A binder for this site has to cover greasy helical surfaces that are studded with arginines and lysines. Burying nonpolar side chains is generally favorable, but burying a charge without a partner is costly, so shape and charge have to be solved together. The target is a sensor of an ECF-type sigma factor from Labilibaculum, and the binder is a helical miniprotein of 64 residues. All structures here are modeled, and their implications for binding are estimates that no experiment has tested.

Target sequence: MKQILIILTLVIAFSHSSTAQERGHGMHDHMSEKFAAQKISFITQKLELTPDEAQVFWPLYNELEKKKSENREQAKILFRKLRSSSEGLSDKELGVLSDELIEIKLQDANLQKEYHLKFKKVLSAKKILTLYHTEKQFQSMLLKQIKERGRHQHDEQE

Starting binder: MSELFKEIKKYLSPDVVDFFMYLYFVKGVSEEEIKELFELYIKNPEEGDSELLELLVFLATNYE

Computed backbone of the complex, before any changes:
């Protein structure tokens, strides 16, 4: 239930709000790179990664993120099927889709377990637990940012 | 399908709806949280869909 305000920066987005010069925002890759860079910096700092640790850790972490992205794209196909049926799906079709949904959640959990075992070969247990805590912190910061942006707009309207 | 998602479908592009469904069904974000995010998204049309959409997409990829 905690939609937590994260205030960070739309300062970056507001620097780019001279982005009056933007042109259509089909450049998701560019904005995603900025947020990914923030995440990398935050994790590196919080874990106090040595250069040797970083050289082995980041390829593993990036590989995990790519596989999680592939799982997310698979889930979008499922949701497209659910969304696009204007007359509703039969109970049999819904049963199939419900099975697929559970398999996607299981795949995500198994992926995390696989990479947890790989992280144990690179990082101390303390740094691994710090990583998972840090990921929750970053998520909380993003949620706060989204909510603060909405509150700021609401308050300025009069 | 819940009444919230039927309402969301009326206002938001398919890609945004799919990200809300991903947050709800896969990441376990509560219906109350989804409603709050939906309200913020609708209340900020001047921001441009793509900036808020990018934050939602990044949240979906990083929500644990």
């Amino acid at each position: 239930m905690k939609q937590i305000l994260i205030i960070l920066t739309l300062v970056i987005a507001f620097s780019h709000s001279s982005t009056a010069q933007e042109r259509g925002h089909g450049m998701h890759d560019h904005m995603s790179e900025k947020f990914a860079a923030q995440k990398i910096s935050f994790i590196t700092q919080k874990l106090e990664l040595t250069p040797d640790e970083a050289q082995v850790f980041w390829p593993l972490y990036n590989e995990l993120e790519k596989k999680k992205s592939e799982n997310r794209e698979q889930a979008k196909i499922l949701f497209r099927k659910l969304r696009s049926s204007s007359e509703g799906l039969s109970d049999k079709e819904l049963g199939v889709l419900s099975d697929e949904l559970i398999e996607i959640k299981l795949q995500d959990a198994n992926l995390q377990k696989e990479y947890h075992l790989k992280f144990k070969k690179v990082l101390s247990a303390k740094k691994i637990l710090t990583l998972y805590h840090t990921e929750k912190q970053f998520q909380s910061m993003l949620l706060k940012q989204i909510k603060e942006r909405g509150r700021h707009q609401h308050d300025e309207q009069e | 399908m819940s009444e919230l998602f039927k309402e969301i479908k009326k206002y938001l592009s398919p890609d945004v709806v799919d990200f809300f469904m991903y947050l709800y069904f896969v990441k376990g974000v509560s219906e109350e949280e989804i409603k709050e995010l939906f309200e913020l998204y609708i209340k900020n049309p001047e921001e441009g869909d793509s900036e808020l959409l990018e934050l939602l997409v990044f949240l979906a990829t990083n929500y644990e």

At the outset, the binder's second helix lies against target F79 and R83, while its fourth meets target F35, L142 and I146. Each design is built on the current lead and compared with it. Substitutions always refer to the binder.

## Design 1: E33->G

Binder E33, in the third helix, has no steady contact with the target. Where E33->G is made, predicted affinity is essentially preserved. Glycine makes no contact either, and although a few contacts shift elsewhere, the glutamate seems dispensable at this stage. The starting binder remains the current lead.

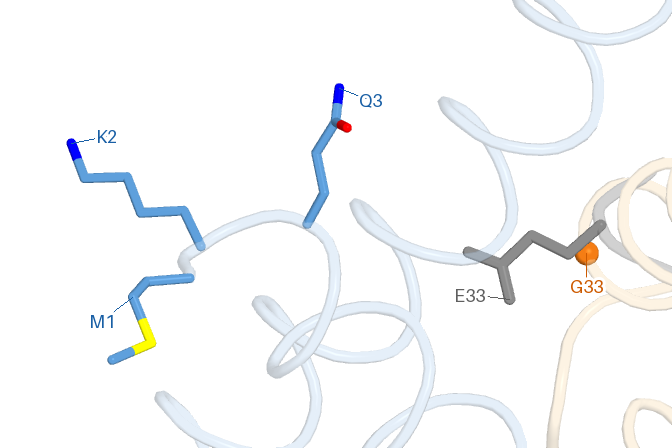
E33->G with target M1, K2 and Q3, showing the old side chain in gray, the new one in orange and target residues in blue. Here and below, any dashes link polar atoms that lie close in one sampled model; the text goes by what most predictions agree on, which may be fewer bonds.

## Design 2: D18->E

Binder D18, in the second helix, forms a salt bridge with target R83. D18->E appears to improve binding in the model. The glutamate pairs with both R80 and R83 and rests against target F79. Its extra methylene probably lets the same charge reach further while adding nonpolar contact. This becomes the current lead.

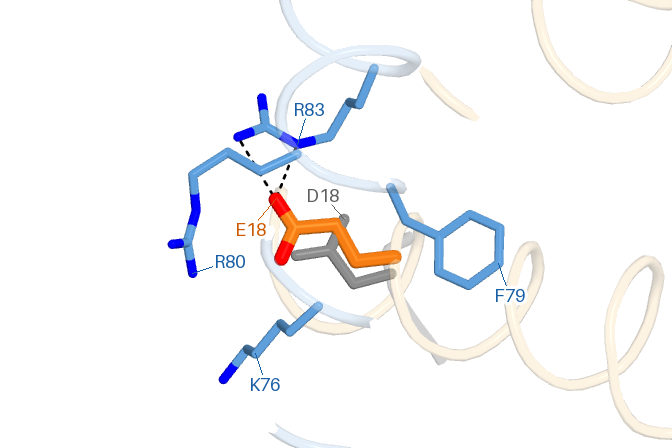
D18->E beside target K76, F79, R80 and R83.

## Design 3: M1->F, L53->F, E64->F

Binder M1 grazes target L82, and L53 has no steady partner. Terminal E64 makes a salt bridge to target K68 and backbone hydrogen bonds to K136 and Q139. Predicted binding under these substitutions is impaired. The binder shifts, F1 and F53 find no lasting contact, and F64 only brushes K68 and R72. Losing the terminal hydrogen bonds may matter, though no single change can be blamed. The lead is unchanged.

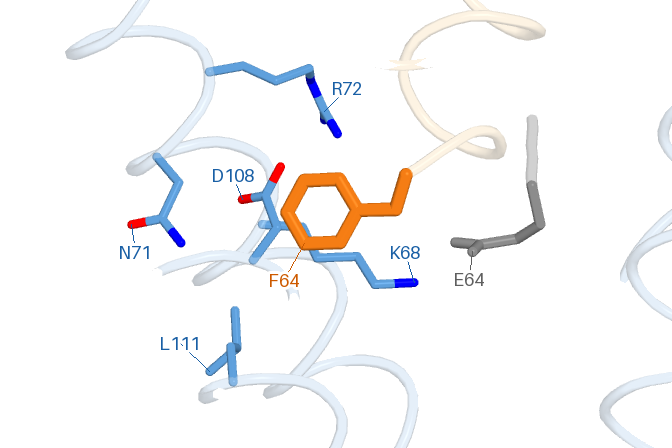
E64->F, with the old binder laid onto the new pose, near target K68, R72 and D108.

## Design 4: N44->H, E47->W

Both binder residues sit in the third helix, N44 skimming target G150, Q153 and H154, and E47 skimming R149 and Q153. Where both are replaced, computed affinity holds about level. H44 hydrogen bonds to the G150 backbone and W47 leans on R149, while binder E64 loses its salt bridge. Contacts at this edge may be too exposed to add much, and neither substitution is kept.

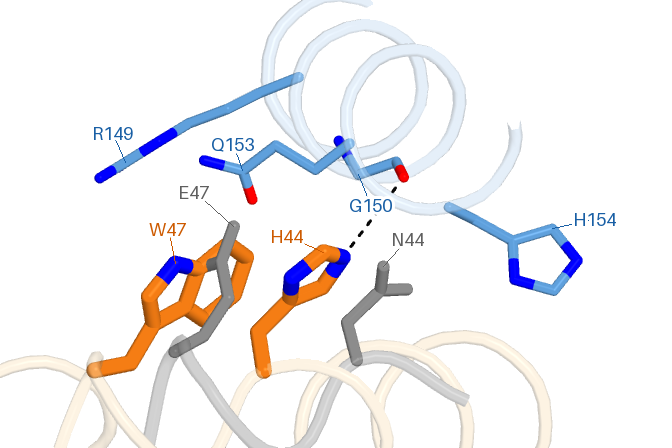
N44->H and E47->W beside target R149, G150, Q153 and H154.

## Design 5: T61->E

Binder T61, late in the fourth helix, lightly touches target E65 and R72. T61->E appears to have little effect on modeled binding. E61 lies against R72 and gains a backbone hydrogen bond to it, but forms no salt bridge. A new hydrogen bond often just replaces one to water, which may explain the result. The lead stays.

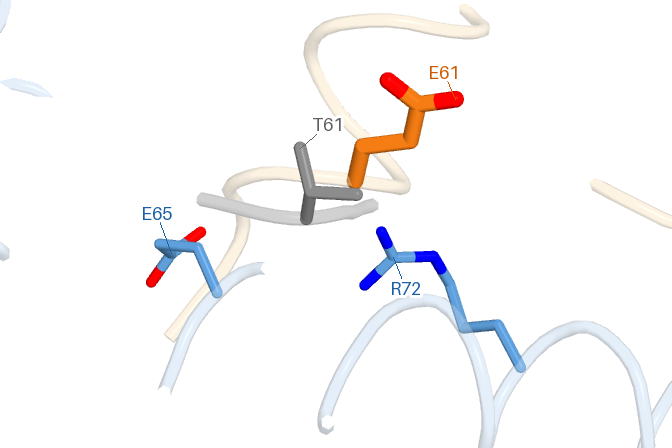
T61->E with target E65 and R72.

## Design 6: L59->I

Binder L59, in the fourth helix, sits against target L142, L143 and I146. Predicted binding under L59->I is preserved. Isoleucine meets the same residues, suggesting that this hydrophobic patch accepts either shape at this size. The lead keeps leucine.

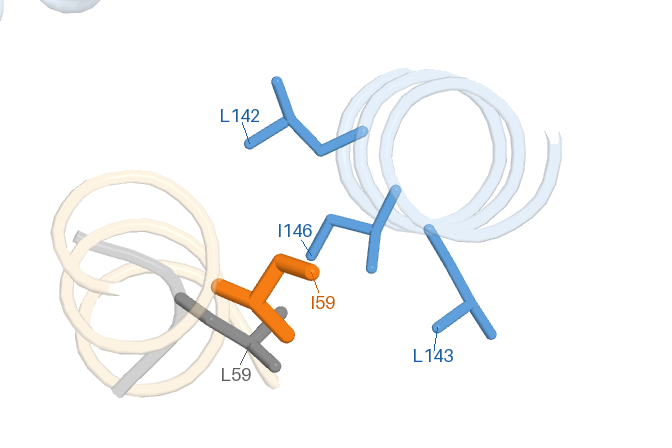
L59->I against target L142, L143 and I146.

## Design 7: S13->P, E51->W, T61->E, E64->V

Binder S13 is a loop residue without a steady partner. E51, in the fourth helix, touches target M31 and forms a salt bridge with R149. T61 and E64 start from the contacts described above. Where these substitutions are made, predicted affinity climbs.

W51 spreads over target R149, G150 and Q153, hydrogen bonding to the last. V64 rests on E135 and K136 and keeps the backbone bond to Q139. E61 meets R72 again, and P13 makes no contact. Since T61->E alone changes little, the gain plausibly comes from the others, perhaps because a broad indole covers more surface than glutamate. All four enter the current lead.

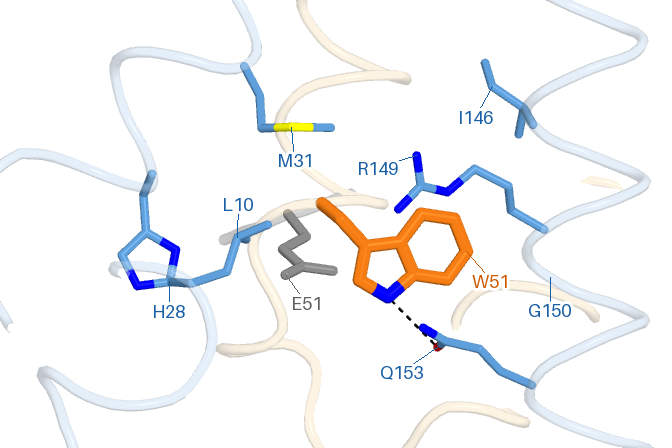
E51->W among target M31, I146, R149, G150 and Q153.

## Design 8: F25->M, K27->A, E33->L

In the binder's second helix, F25 contacts target F79 and L101, and K27 just reaches D108. E33 now forms a salt bridge with target K147. The combination appears to impair predicted binding severely. The model cannot place the binder reliably, so there are no new contacts to read. Removing the ring from a hydrophobic patch is a plausible cause, but two charges disappear as well. The design is dropped.

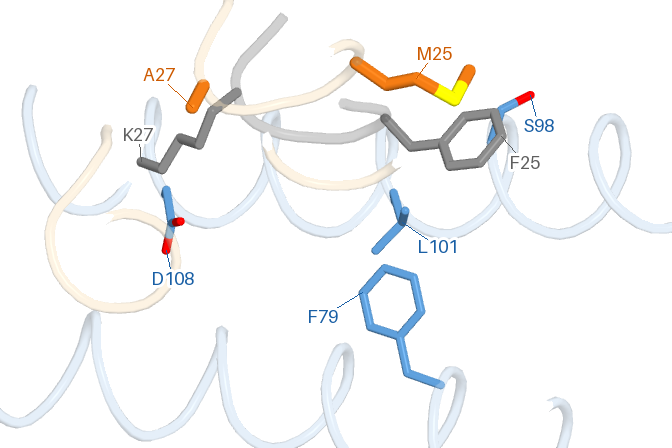
F25->M and K27->A with target F79, S98, L101 and D108.

## Design 9: M21->L, E33->V, S50->K, L59->V

Binder M21 lies across target F79, L82 and R83, E33 pairs with K147, S50 grazes H28, and L59 covers L142, L143 and I146. Predicted binding under this set is greatly impaired, again with no trustworthy bound arrangement. Altering hydrophobic contacts on both main helices at once may be too much. This design and the previous one both remove E33, but its earlier replacement by glycine is tolerated, so that link is uncertain. The lead stands.

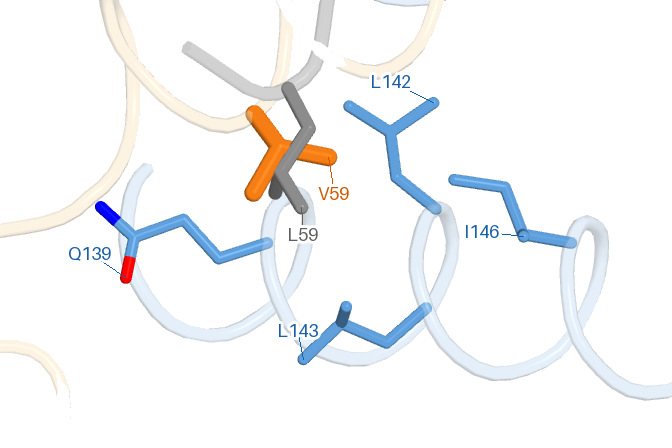
L59->V near target Q139, L142, L143 and I146.

## Design 10: P14->T, V17->Q, K43->A, L59->V

Binder P14 and V17 both press on target R83, K43 touches H154, and L59 occupies its hydrophobic patch. Where these are substituted, computed affinity slips. T14 still meets R83, but Q17 hardly does, A43 loses contact, and V59 only skims Q139 and L142. Binder K9 also lets go of R83. Valine may be too short at 59, although the loosening around R83 could matter as much. Nothing is carried forward.

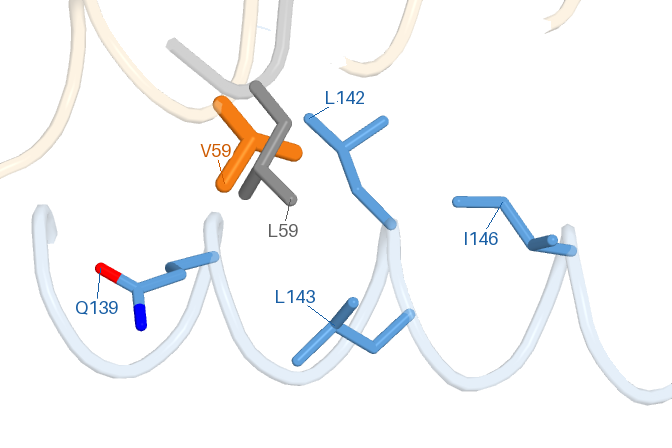
L59->V with target Q139, L142, L143 and I146.

## Design 11: M1->I, Y63->R

Near the binder's two ends, M1 now rests on target L82 and Y63 on Q139. The pair appears to impair modeled binding. I1 has no steady contact, R63 makes only glancing contact with Q139, and binder L59 leaves L143. Arginine may be a poor replacement for a ring in such basic surroundings, but the lost methionine contact could also contribute. The lead is retained.

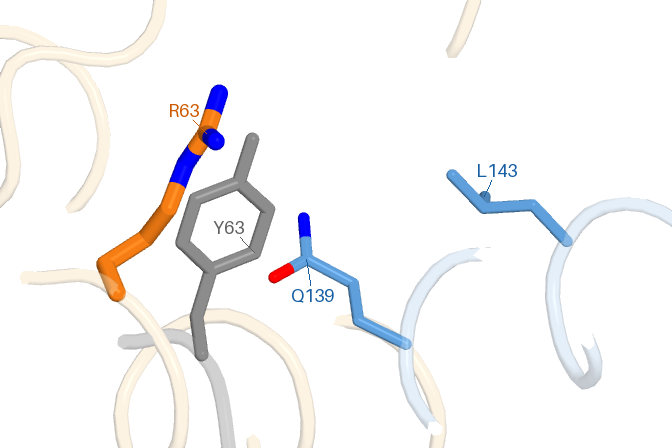
Y63->R near target Q139 and L143.

## Design 12: V17->T, F19->L, Y63->W

Binder V17 contacts target R83, F19 has no steady partner, and Y63 lies on Q139. Predicted binding under these substitutions is improved. T17, similar in shape to valine, stays on R83. L19 reaches target R72, and W63 extends from Q139 to L143. Elsewhere, binder K27 pairs with D108 and W51 meets I146. Wider nonpolar coverage is a reasonable explanation, though the credit cannot be divided. All three join the current lead.

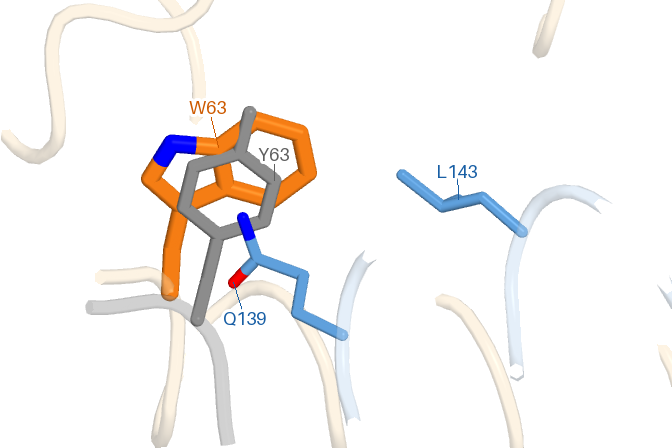
Y63->W against target Q139 and L143.

## Design 13: Y22->V, E46->L, E47->K, E54->V

Binder Y22 lies along target R72, A75 and F79 and hydrogen bonds to D108. E46 has no steady contact, E47 brushes Q153, and E54 touches M31 and F35. Where all four change, predicted affinity falls sharply.

V22 touches A75, K76 and F79 but reaches neither R72 nor D108, and neighboring binder M21 loses L82 and R83. V54 adds H28 and S32, while L46 and K47 make no steady contact. The missing tyrosine is a likely cause. Removing three acids and adding a lysine may also weaken attraction to this basic site. The design is set aside.

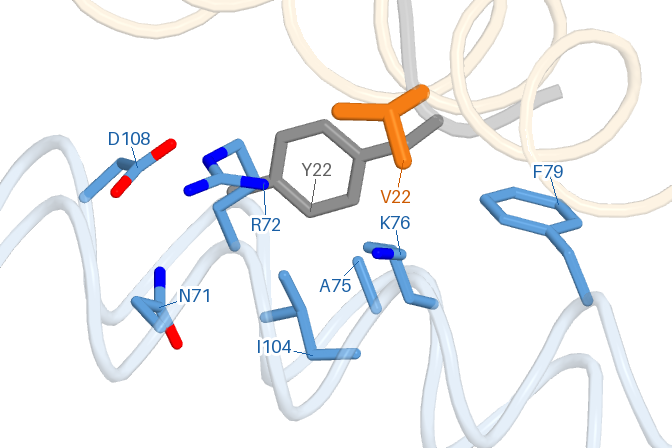
Y22->V among target R72, A75, K76, F79 and D108.

## Design 14: W51->S, W63->Q

Binder W51 covers target I146 and R149, and W63 covers Q139 and L143. Replacing both appears to impair binding in the model. S51 hydrogen bonds to R149 but loses I146, and Q63 only grazes K68 and Q139. The binder shifts, and its Y22 and K27 lose their bonds to D108. The rings probably help seat the whole molecule, and the lead keeps them.

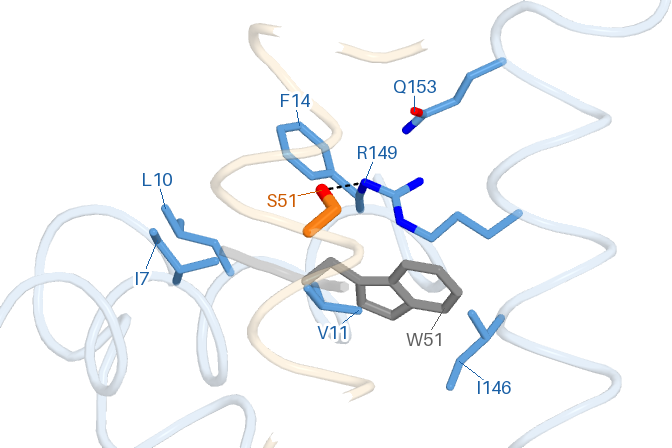
W51->S near target I146, R149 and Q153.

## Design 15: L52->A, L55->A

In the binder's fourth helix, L52 has no steady contact, while L55 sits against target F35, L142 and I146. Predicted binding under the two substitutions is improved. A55 still touches F35 and I146, and A52 lightly meets I146 and R149. Elsewhere, binder E18 gains K76, V26 gains K105 and L40 regains K147, though F58 loses K39 and F138. The contacts give no clear explanation, but small, helix-favoring side chains may let the surfaces settle together. This becomes the current lead.

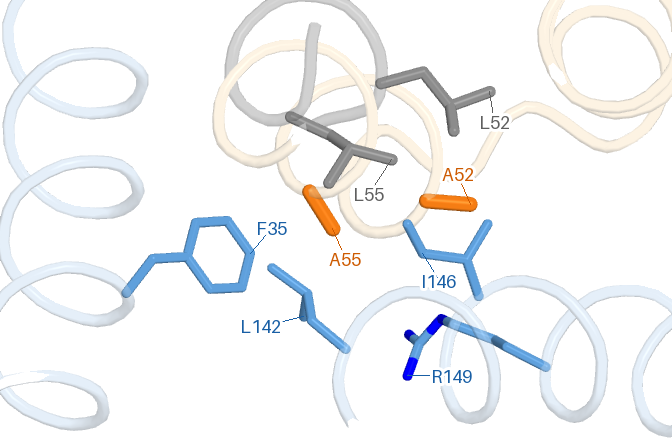
L55->A and L52->A with target F35, L142, I146 and R149.

## Design 16: N44->S, E47->D, E61->D

Binder N44 skims target G150 and Q153, E47 has no steady partner, and E61 lies against R72 with a backbone hydrogen bond. Where these are shortened, computed affinity slips. D61 touches S69 and gains a salt bridge to R72 but loses the backbone bond. S44 and D47 contribute little contact, and binder D49 loses its salt bridge to R149. Serine and aspartate are relatively poor helix formers, which may outweigh the new charge pair. The lead is unchanged.

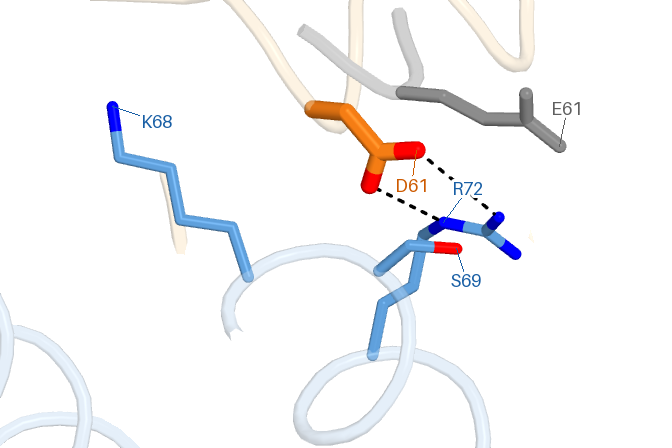
E61->D beside target K68, S69 and R72.

## Design 17: K9->E, L59->I

Binder K9, in the first helix, hydrogen bonds to the backbone of target R83, and L59 touches Q139, L142 and L143. The pair appears to leave predicted binding about the same. E9 forms a salt bridge with R83, and I59 keeps leucine's partners. Binder P14, Y22 and F25 each give up some contact, perhaps offsetting any gain. Neither substitution is kept.

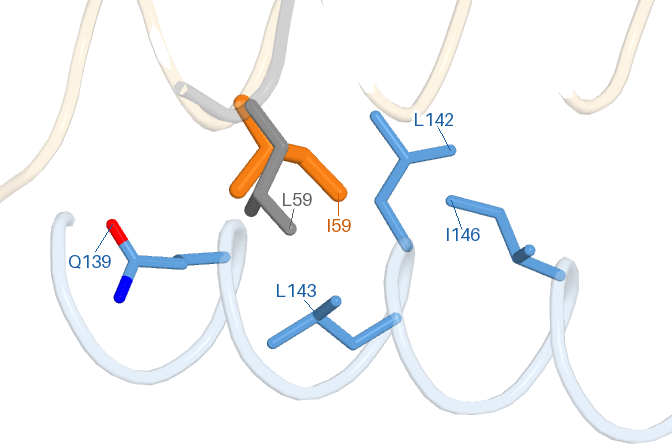
L59->I with target Q139, L142, L143 and I146.

## What the target wants

The best binder overall is design 15, which has a confidently modeled interface and is predicted to bind far better than the start. It carries S13->P, V17->T, D18->E, F19->L, E51->W, L52->A, L55->A, T61->E, Y63->W and E64->V.

Final binder: MSELFKEIKKYLPPDVTELFMYLYFVKGVSEEEIKELFELYIKNPEEGDSWALEALVFLAENWV

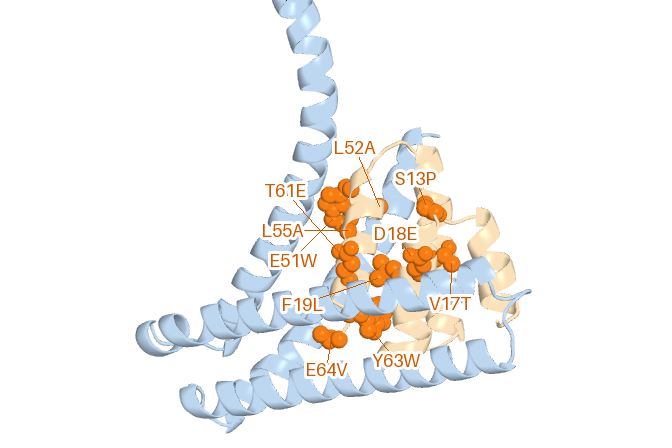
The final complex, with the target in pale blue, the binder in pale orange and side chains that differ from the start as orange spheres.

The predictions favor two largely hydrophobic binder faces bordered by charged partners. On the second helix, binder M21, Y22, F25 and V26 surround target F79. Glutamate at binder position 18 reaches target R80 and R83, valine or threonine at 17 supports R83, and K27 pairs with target D108.

On the fourth helix and tail, the predictions favor large rings at binder 51, 58 and 63, leucine or isoleucine at 59, and alanines at 52 and 55. Together these cover target M31, F35, Q139, L142, L143 and I146. Valine at binder 64 allows backbone hydrogen bonds to target K136 and Q139.

The models argue against removing the rings at binder 22, 25, 51 or 63, shortening 59 to valine, or putting phenylalanine at 64, although each of these warnings comes from combined substitutions. Extra contacts at the rim bring little predicted benefit, and even beside so many basic residues, a new salt bridge does not by itself signal a better design.